Redesigning a minibinder for an ArsR family regulator

The target is an ArsR family transcriptional regulator from Bacillaceae.

Target sequence: MVTRMTLDMEQGAKLLKLLGDKTRLTIVSLLMQDECCVCELVEILKMSQPSISQHVAKLKSADMIKERRQGQWIFYRVNREAEVFPFVESIVSHLPDQREHIQELERSGLRVCCH

Starting binder sequence: MDEEEARELGRQMTEEDLEEYIEESSEYVKDIDDEEERADWLEFARITIEAWFEYQAKKALRQ

Structure prediction before any mutation:
Amino acid sequence: MVTRMTLDMEQGAKLLKLLGDKTRLTIVSLLMQDECCVCELVEILKMSQPSISQHVAKLKSADMIKERRQGQWIFYRVNREAEVFPFVESIVSHLPDQREHIQELERSGLRVCCH
Amino acid sequence: MDEEEARELGRQMTEEDLEEYIEESSEYVKDIDDEEERADWLEFARITIEAWFEYQAKKALRQ
């Protein structure tokens, strides 16, 4: 547990480089609230699906998020078991709350998440 | 491993997706300061675009 001293300098630098992108930082912040499918990320971020998929691929390759398939949908969630998770959670806690964006999807009937 | 994800993405795109992806990638890479990160983004995109064209050629042959 860190308080948070489990990362060495190289691990820390790699994590910061990964999250040093506004789009990836926003995606992680959204997924901290609840899981999302790529179509919901497209709607919230107003970016093309292929571009978002490339950012997601980077996050997934770093084991920061996990995917699951259910029917025609692919859902992403934060990997809360990752060694870096407490560090990421701390970073996100200082950033704007993304909950409103997910709530807007719910109100407009565009929310896809299933349990 | 990222390479297979890039190929799969290319096989799934429509022609409109391809056009948007090329445009957005061209603008996005201008904002990447790190040379290695920029090269990595472009390599993924190259593989994705090549997979799209390869898949279209295979579909045309199956007609």

Every structure and binding outcome here is a computed prediction, not a measurement.

1. If Tyr21 to Ser, Asp31 to Glu and Asp33 to Glu go into the binder, is the complex more or less stable? Tyr21 rests against the target's Pro50 and Ser51 and hydrogen-bonds to its Gln54, while neither aspartate has a steady contact. Prediction: Much less stable. The variant has no reliable placement on the target. Losing the tyrosine ring is the likeliest cause, though this variant cannot separate the three substitutions.

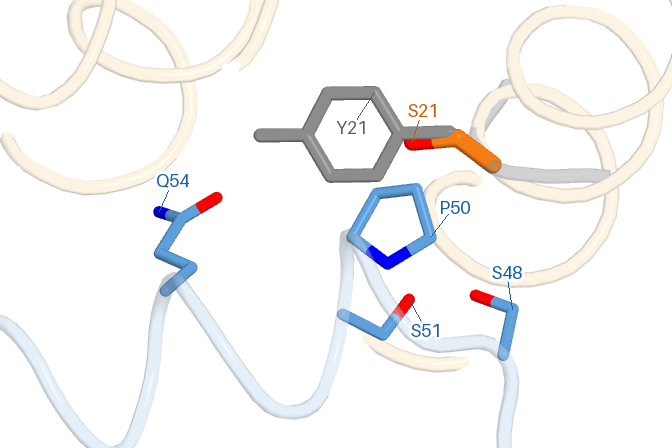
Binder Tyr21 to Ser, overlaid on the earlier pose, with the old side chain gray, the new one orange, and target Ser48, Pro50, Ser51 and Gln54 blue. Here and below, any dashes link polar atoms that lie close in one sampled model; a bond that most other predictions lack is treated as absent in the text.

2. Do Glu5 to Asp, Leu9 to Tyr and Glu24 to Asp together help or hurt binding? The binder's Glu5 forms a salt bridge with target Lys60, Leu9 touches target Pro50 and Ser53, and Glu24 hydrogen-bonds to target Ser48 and Ser51. Prediction: They hurt badly. No convincing bound arrangement emerges. The shorter acids may fall short of their partners and the tyrosine may crowd its neighbors, but the blame cannot be divided.

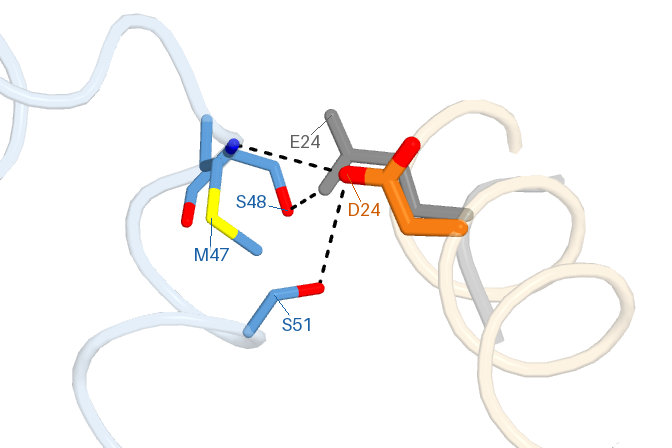
Binder Glu24 to Asp, with target Met47, Ser48 and Ser51.

3. Say we put Glu24 to Gln into the binder's second helix, where the glutamate hydrogen-bonds to target Ser48 and Ser51. Gain, loss, or no real change in binding? Prediction: Loss. The variant's position on the target is uncertain. Glutamine has about the same reach but no charge, which suggests that these serines prefer a charged hydrogen-bond acceptor.

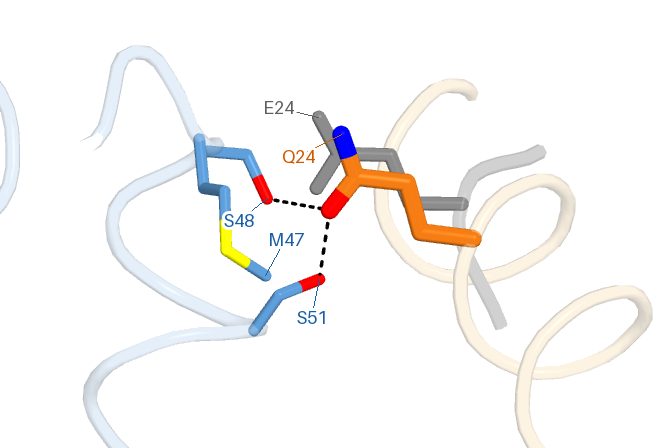
Binder Glu24 to Gln, beside target Met47, Ser48 and Ser51.

4. If Tyr28 to His goes into the binder, is the complex more or less stable? Tyr28, on the second helix, hydrogen-bonds to target Asp21 and lies against both that residue and target His55. Prediction: About equally stable. Histidine keeps only the His55 contact, so a smaller ring appears to be enough here. The starting design remains the incumbent, the best so far.

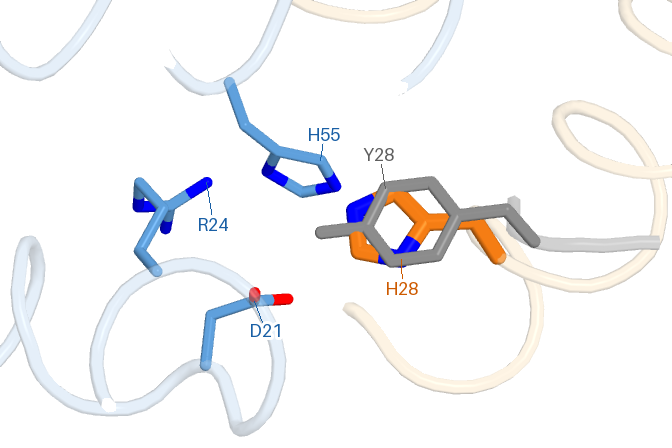
Binder Tyr28 to His, with target Asp21, Arg24 and His55.

5. Do Glu5 to Tyr, Tyr28 to Asp and Trp41 to Pro help or hurt binding? The binder's Glu5 pairs with target Lys60, Tyr28 meets target Asp21 and His55, and Trp41 lies across target Gln54, His55 and Lys58. Prediction: They hurt greatly. The modeled complex is too uncertain to read. Proline could disrupt the binder's third helix, and the new aspartate could repel target Asp21, but neither effect is isolated.

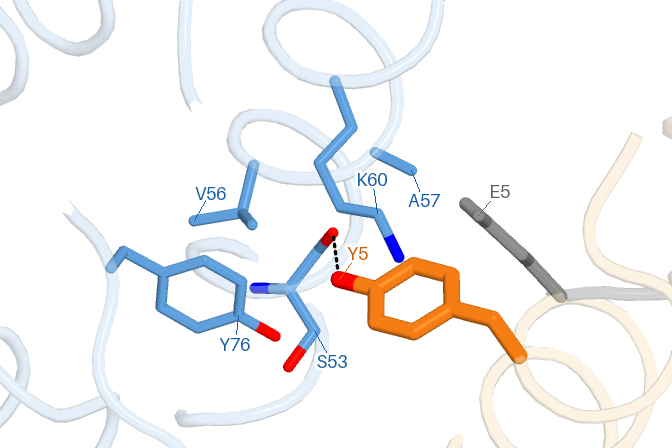
Binder Glu5 to Tyr, with target Ser53, Val56, Ala57, Lys60 and Tyr76.

6. Say we engineer Leu9 to Ile into the binder's first helix, where leucine nestles against target Pro50 and Ser53. Gain, loss, or no real change? Prediction: Loss. The variant finds no dependable placement, so there are no contacts to explain the result. Isoleucine branches closer to the backbone, which may be awkward in this particular design.

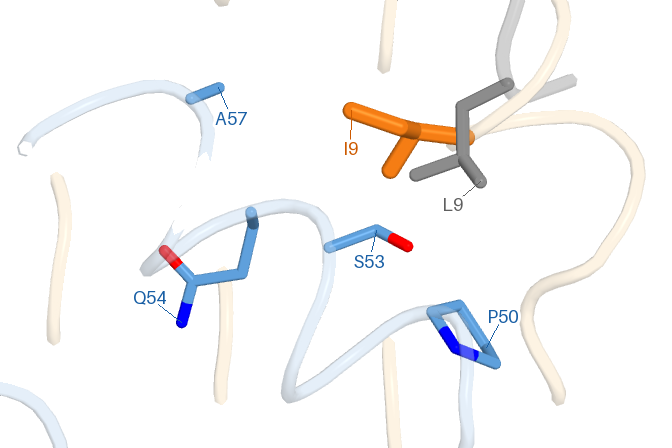
Binder Leu9 to Ile, near target Pro50, Ser53, Gln54 and Ala57.

7. If Glu37 to Asp, Glu50 to Arg and Arg62 to Asn go into the binder's third helix, is the complex more or less stable? Glu37 forms a salt bridge with target Arg24, and the other two have no lasting target contact. Prediction: More stable. This variant becomes the incumbent. Asp37 only grazes target Lys17, while Arg50 and Asn62 still have no steady partner. Elsewhere, binder Glu20 now touches target Ser48, and binder Tyr28 gains a hydrogen bond to target Arg24. The interface may have settled differently, but no single substitution can take the credit.

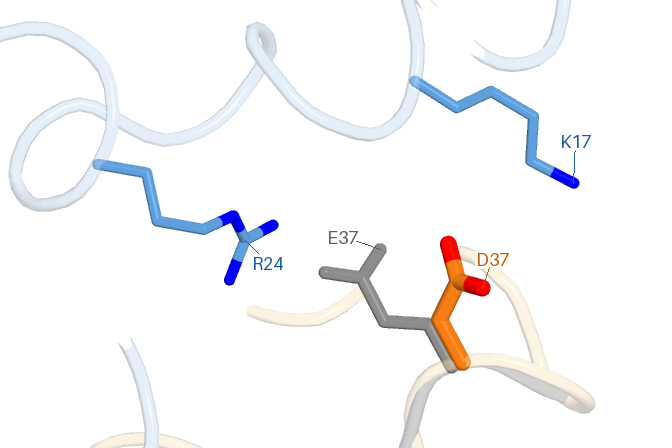
Binder Glu37 to Asp, with target Lys17 and Arg24.

8. Does Glu5 to His help or hurt binding? In the new incumbent, Glu5 leans on target Ala57 and forms a salt bridge with target Lys60. Prediction: It hurts. Histidine keeps the Ala57 contact but loses the bridge, probably the main cost of a mostly neutral side chain. Binder Tyr28 also loses its bond to target Arg24, and binder Trp41 its contact with target Lys58.

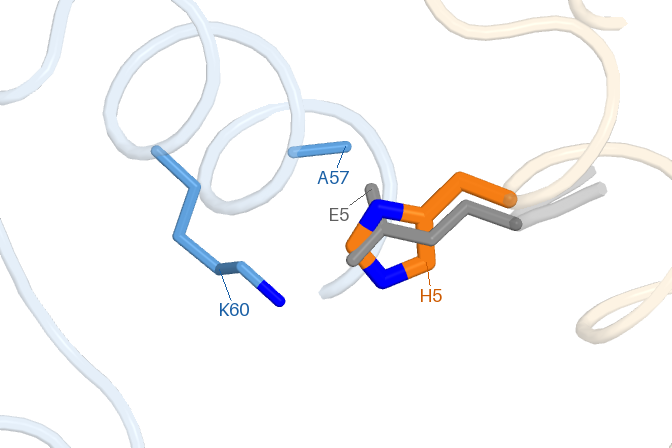
Binder Glu5 to His, beside target Ala57 and Lys60.

9. Say we put Glu24 to Gln into this incumbent, whose glutamate hydrogen-bonds to target Ser48 and Ser51 and to the Ser48 backbone. Gain, loss, or no real change? Prediction: A large loss. Glutamine keeps those bonds, though binder Glu20 slips away from target Ser48. The contacts hardly explain so large a drop; a neutral amide may simply make weaker bonds than a carboxylate.

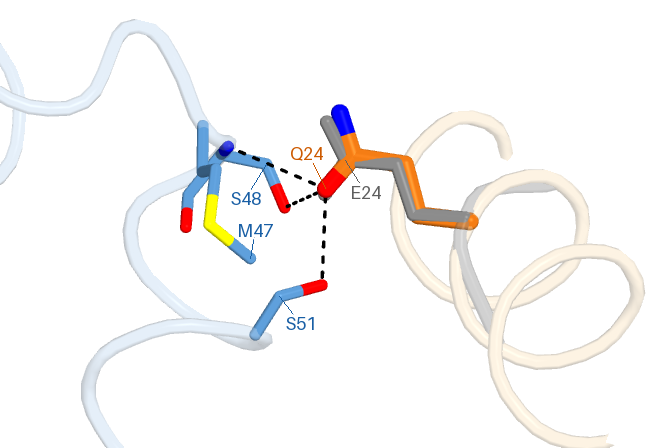
Binder Glu24 to Gln, with target Met47, Ser48 and Ser51.

10. If Glu24 to Gln, Asp37 to Glu and Asp40 to Tyr go into the binder, is the complex more or less stable? Glu24 bonds to target Ser48 and Ser51, Asp37 brushes target Lys17, and Asp40 forms a salt bridge with target Lys58. Prediction: Far less stable. No trustworthy binding geometry appears. Glu24 to Gln is already very costly alone, so the effects of the other two remain unclear.

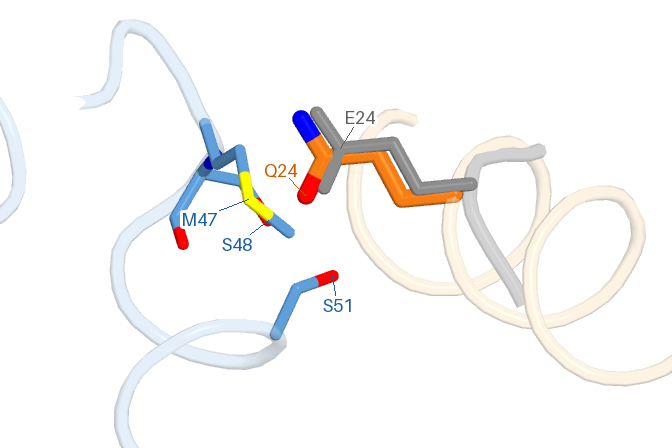
Binder Glu24 to Gln, overlaid on the earlier pose, with target Met47, Ser48 and Ser51.

11. Does Asp17 to Tyr help or hurt binding? Asp17 sits early in the binder's second helix, against target Pro50. Prediction: It hurts severely. The binder no longer docks in a well-defined way. Aromatic rings often stack well on proline, but binder Leu9, Met13 and Tyr21 already surround this one, so there may be no room for another ring.

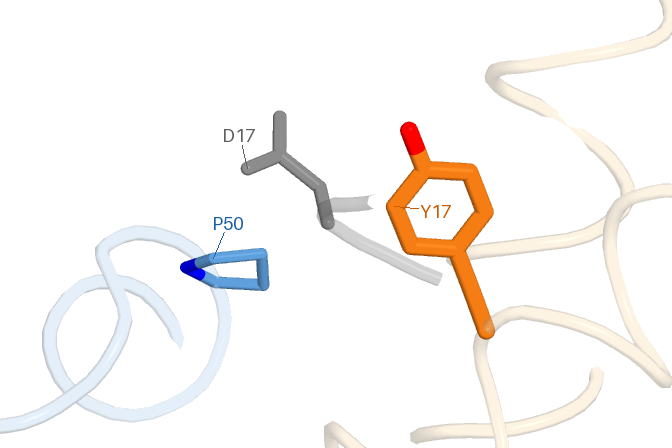
Binder Asp17 to Tyr, overlaid on the earlier pose, with target Pro50.

12. Say we engineer Tyr28 to His into the incumbent, where the tyrosine hydrogen-bonds to target Asp21 and Arg24 and rests on target Asp21 and His55. Gain, loss, or no real change? Prediction: Gain. The substitution is carried forward. His28 retains just the His55 contact, while binder Glu24 gains packing against target Ser51. The smaller ring may let the second helix seat better. The same substitution makes little difference in the starting design, so its value seems to depend on the surrounding sequence.

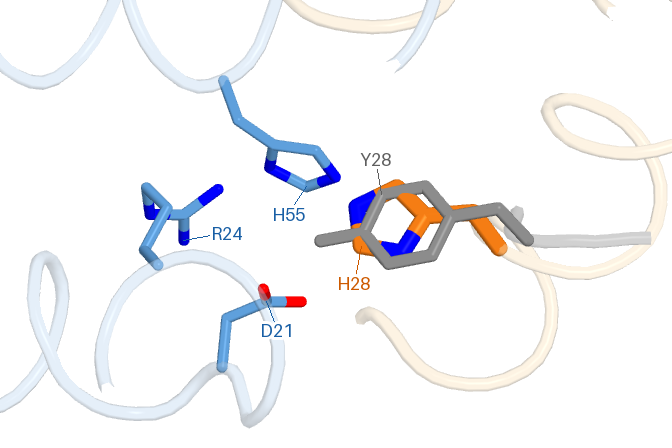
Binder Tyr28 to His, near target Asp21, Arg24 and His55.

13. If Glu5 to Asp goes into the binder, is the complex more or less stable? Glu5 touches target Ala57 and pairs with target Lys60. Prediction: Less stable. Aspartate preserves the salt bridge but loses Ala57, and binder Glu20 loses target Ser48. Charge alone appears insufficient here, and glutamate's extra length probably matters too.

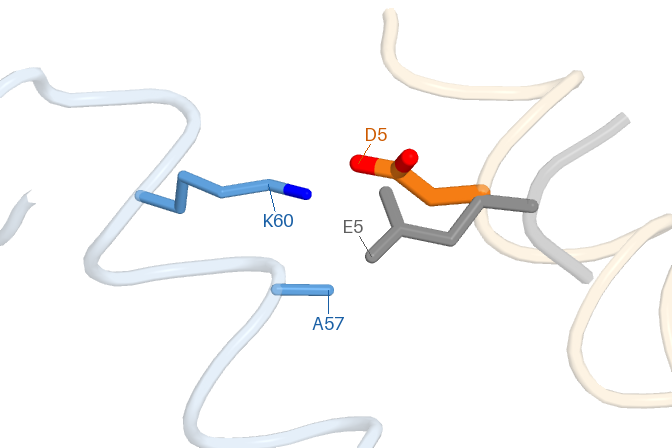
Binder Glu5 to Asp, with target Ala57 and Lys60.

14. Does Glu24 to Thr help or hurt binding? The incumbent's Glu24 fits against target Met47, Ser48 and Ser51, hydrogen-bonding to both serines. Prediction: It hurts a great deal. The variant cannot be placed with any certainty. Threonine is short and uncharged, so it probably cannot reproduce the glutamate's network of bonds.

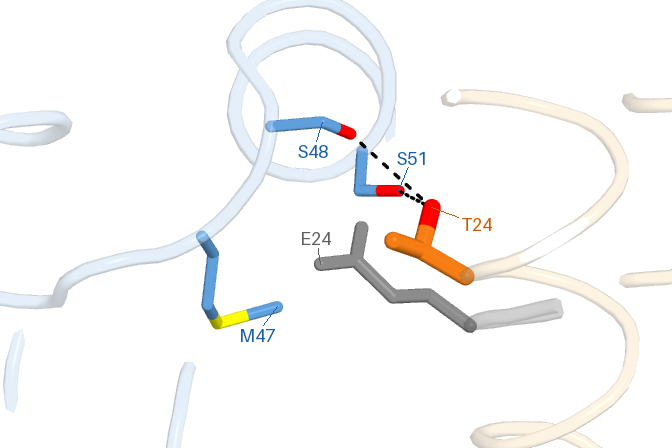
Binder Glu24 to Thr, beside target Met47, Ser48 and Ser51.

15. Say we put Tyr21 to Ser alone into the binder, replacing the residue that covers target Pro50 and Ser51 and bonds to target Gln54. Gain, loss, or no real change? Prediction: A large loss. No clear bound arrangement remains, and this time the substitution is isolated. Serine keeps a hydroxyl, but presumably the ring is needed both for packing and to carry that hydroxyl to Gln54.

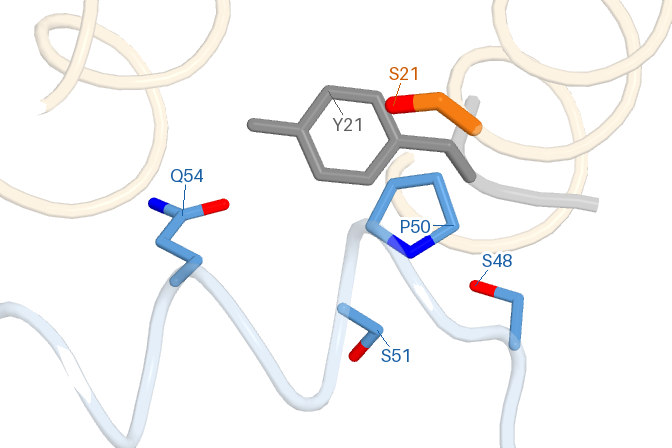
Binder Tyr21 to Ser, with target Ser48, Pro50, Ser51 and Gln54.

16. If Glu24 to Lys, Asp37 to Trp and Trp41 to His go into the binder, is the complex more or less stable? Glu24 bonds to target Ser48 and Ser51, Asp37 skims target Lys17, and Trp41 spans target Gln54, His55 and Lys58. Prediction: Much less stable. The binder's placement is unresolved. Reversing the charge at position 24 is a plausible cause, although the added bulk at 37 and the smaller ring at 41 may contribute.

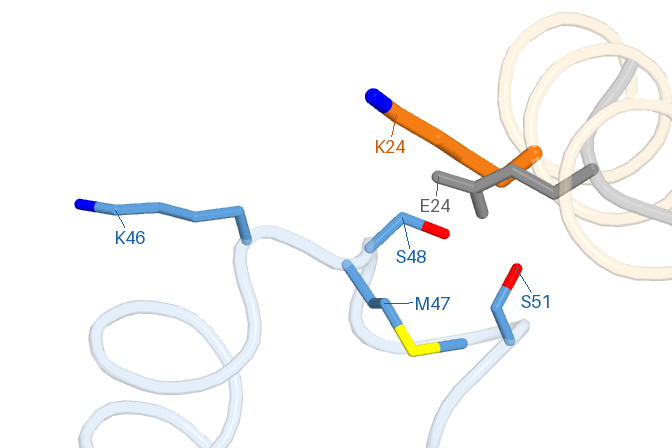
Binder Glu24 to Lys, with target Lys46, Met47, Ser48 and Ser51.

17. Does Glu5 to Val help or hurt binding? The binder's glutamate lies along target Ala57 and reaches the charge of target Lys60. Prediction: It hurts. Valine makes no salt bridge and only faint contact with Ala57. As with histidine and aspartate, the result suggests that this position needs both length and negative charge.

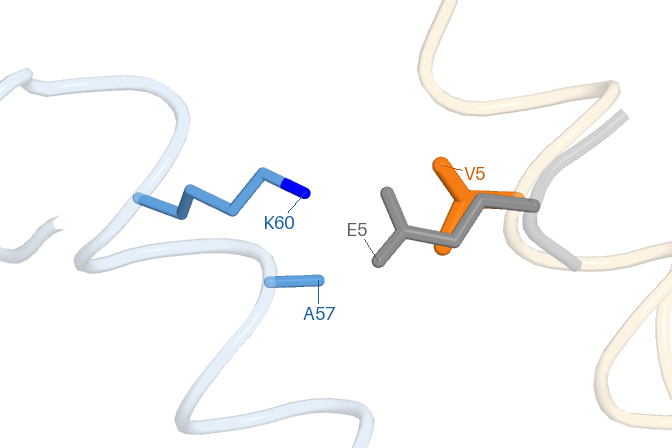
Binder Glu5 to Val, near target Ala57 and Lys60.

18. Say we engineer Asp37 to Tyr into the binder, where the aspartate makes only glancing contact with target Lys17. Gain, loss, or no real change? Prediction: A large loss. Tyrosine presses against target Lys17 and Leu18 and hydrogen-bonds to the backbone of target Lys14. These added contacts do not explain the decline. Perhaps an acid suits this positively charged patch better, or the ring disturbs the fit elsewhere.

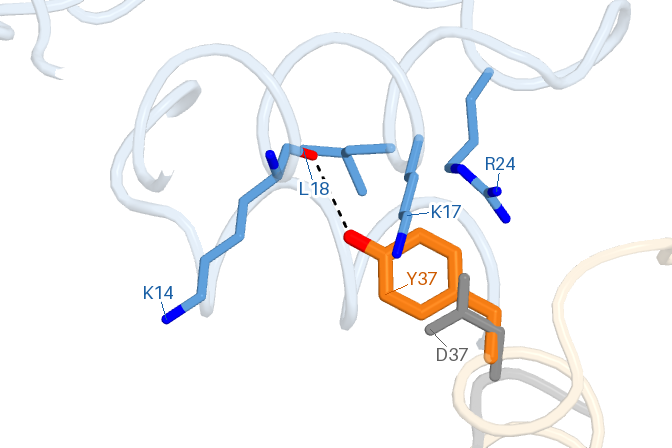
Binder Asp37 to Tyr, with target Lys14, Lys17, Leu18 and Arg24.

19. If Leu9 to Ile goes into the incumbent, is the complex more or less stable? Leu9 still sits against target Pro50 and Ser53. Prediction: More stable. The variant becomes the incumbent. Isoleucine touches the same residues, so the contacts offer no explanation. Since this substitution sets the starting design back, the intervening changes may have made its shape a better fit.

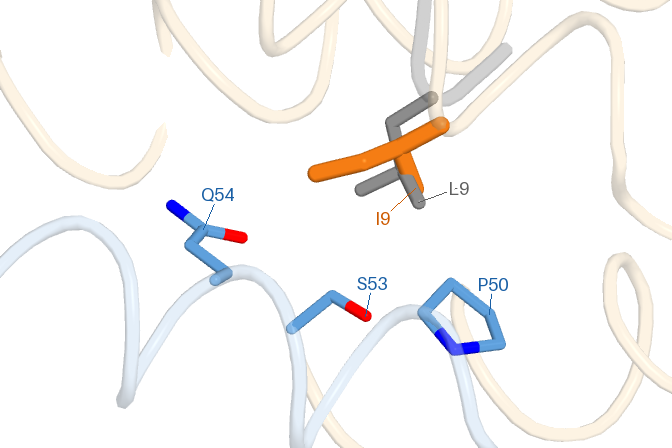
Binder Leu9 to Ile, with target Pro50, Ser53 and Gln54.

That last variant is the best overall, and is predicted to bind far better than the starting design. It carries Leu9 to Ile, Tyr28 to His, Glu37 to Asp, Glu50 to Arg and Arg62 to Asn.

Final binder sequence: MDEEEAREIGRQMTEEDLEEYIEESSEHVKDIDDEEDRADWLEFARITIRAWFEYQAKKALNQ

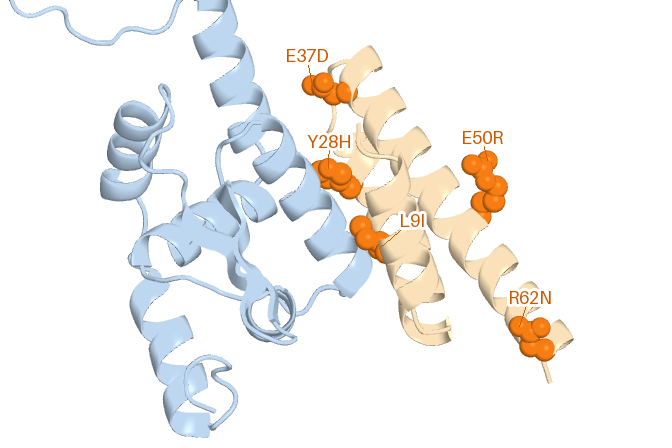
The final complex, with the target pale blue, the binder pale orange, and side chains that differ from the start as orange spheres.

What does this target want from a binder? Above all, the predictions favor a close match to its stretch from Ser48 to Gln54. Binder position 24 needs a long, negatively charged hydrogen-bond acceptor for target Ser48 and Ser51, and even glutamine is a poor stand-in for glutamate. Binder position 21 favors tyrosine, which combines packing on target Pro50 with a bond to target Gln54. The binder's Ile9, Met13 and Asp17 complete the enclosure of that proline.

Further along, binder Trp41 and Phe44 lay large aromatic surfaces over the target helix from Gln54 to Lys58, though neither is tested alone. Binder His28 rests on target His55 and, in the final model, hydrogen-bonds to target Asp21. Acids meet the target's lysines, with binder Glu5 pairing with Lys60 and binder Asp34 with Lys17.

The predictions argue against shortening or neutralizing the binder's Glu5 or Glu24, shrinking Tyr21 to serine, or placing tyrosine at 17 or 37, even where it adds contacts. They favor Ile9 and His28 only once other substitutions are in place, so a substitution that disappoints in one design can be worth trying in another.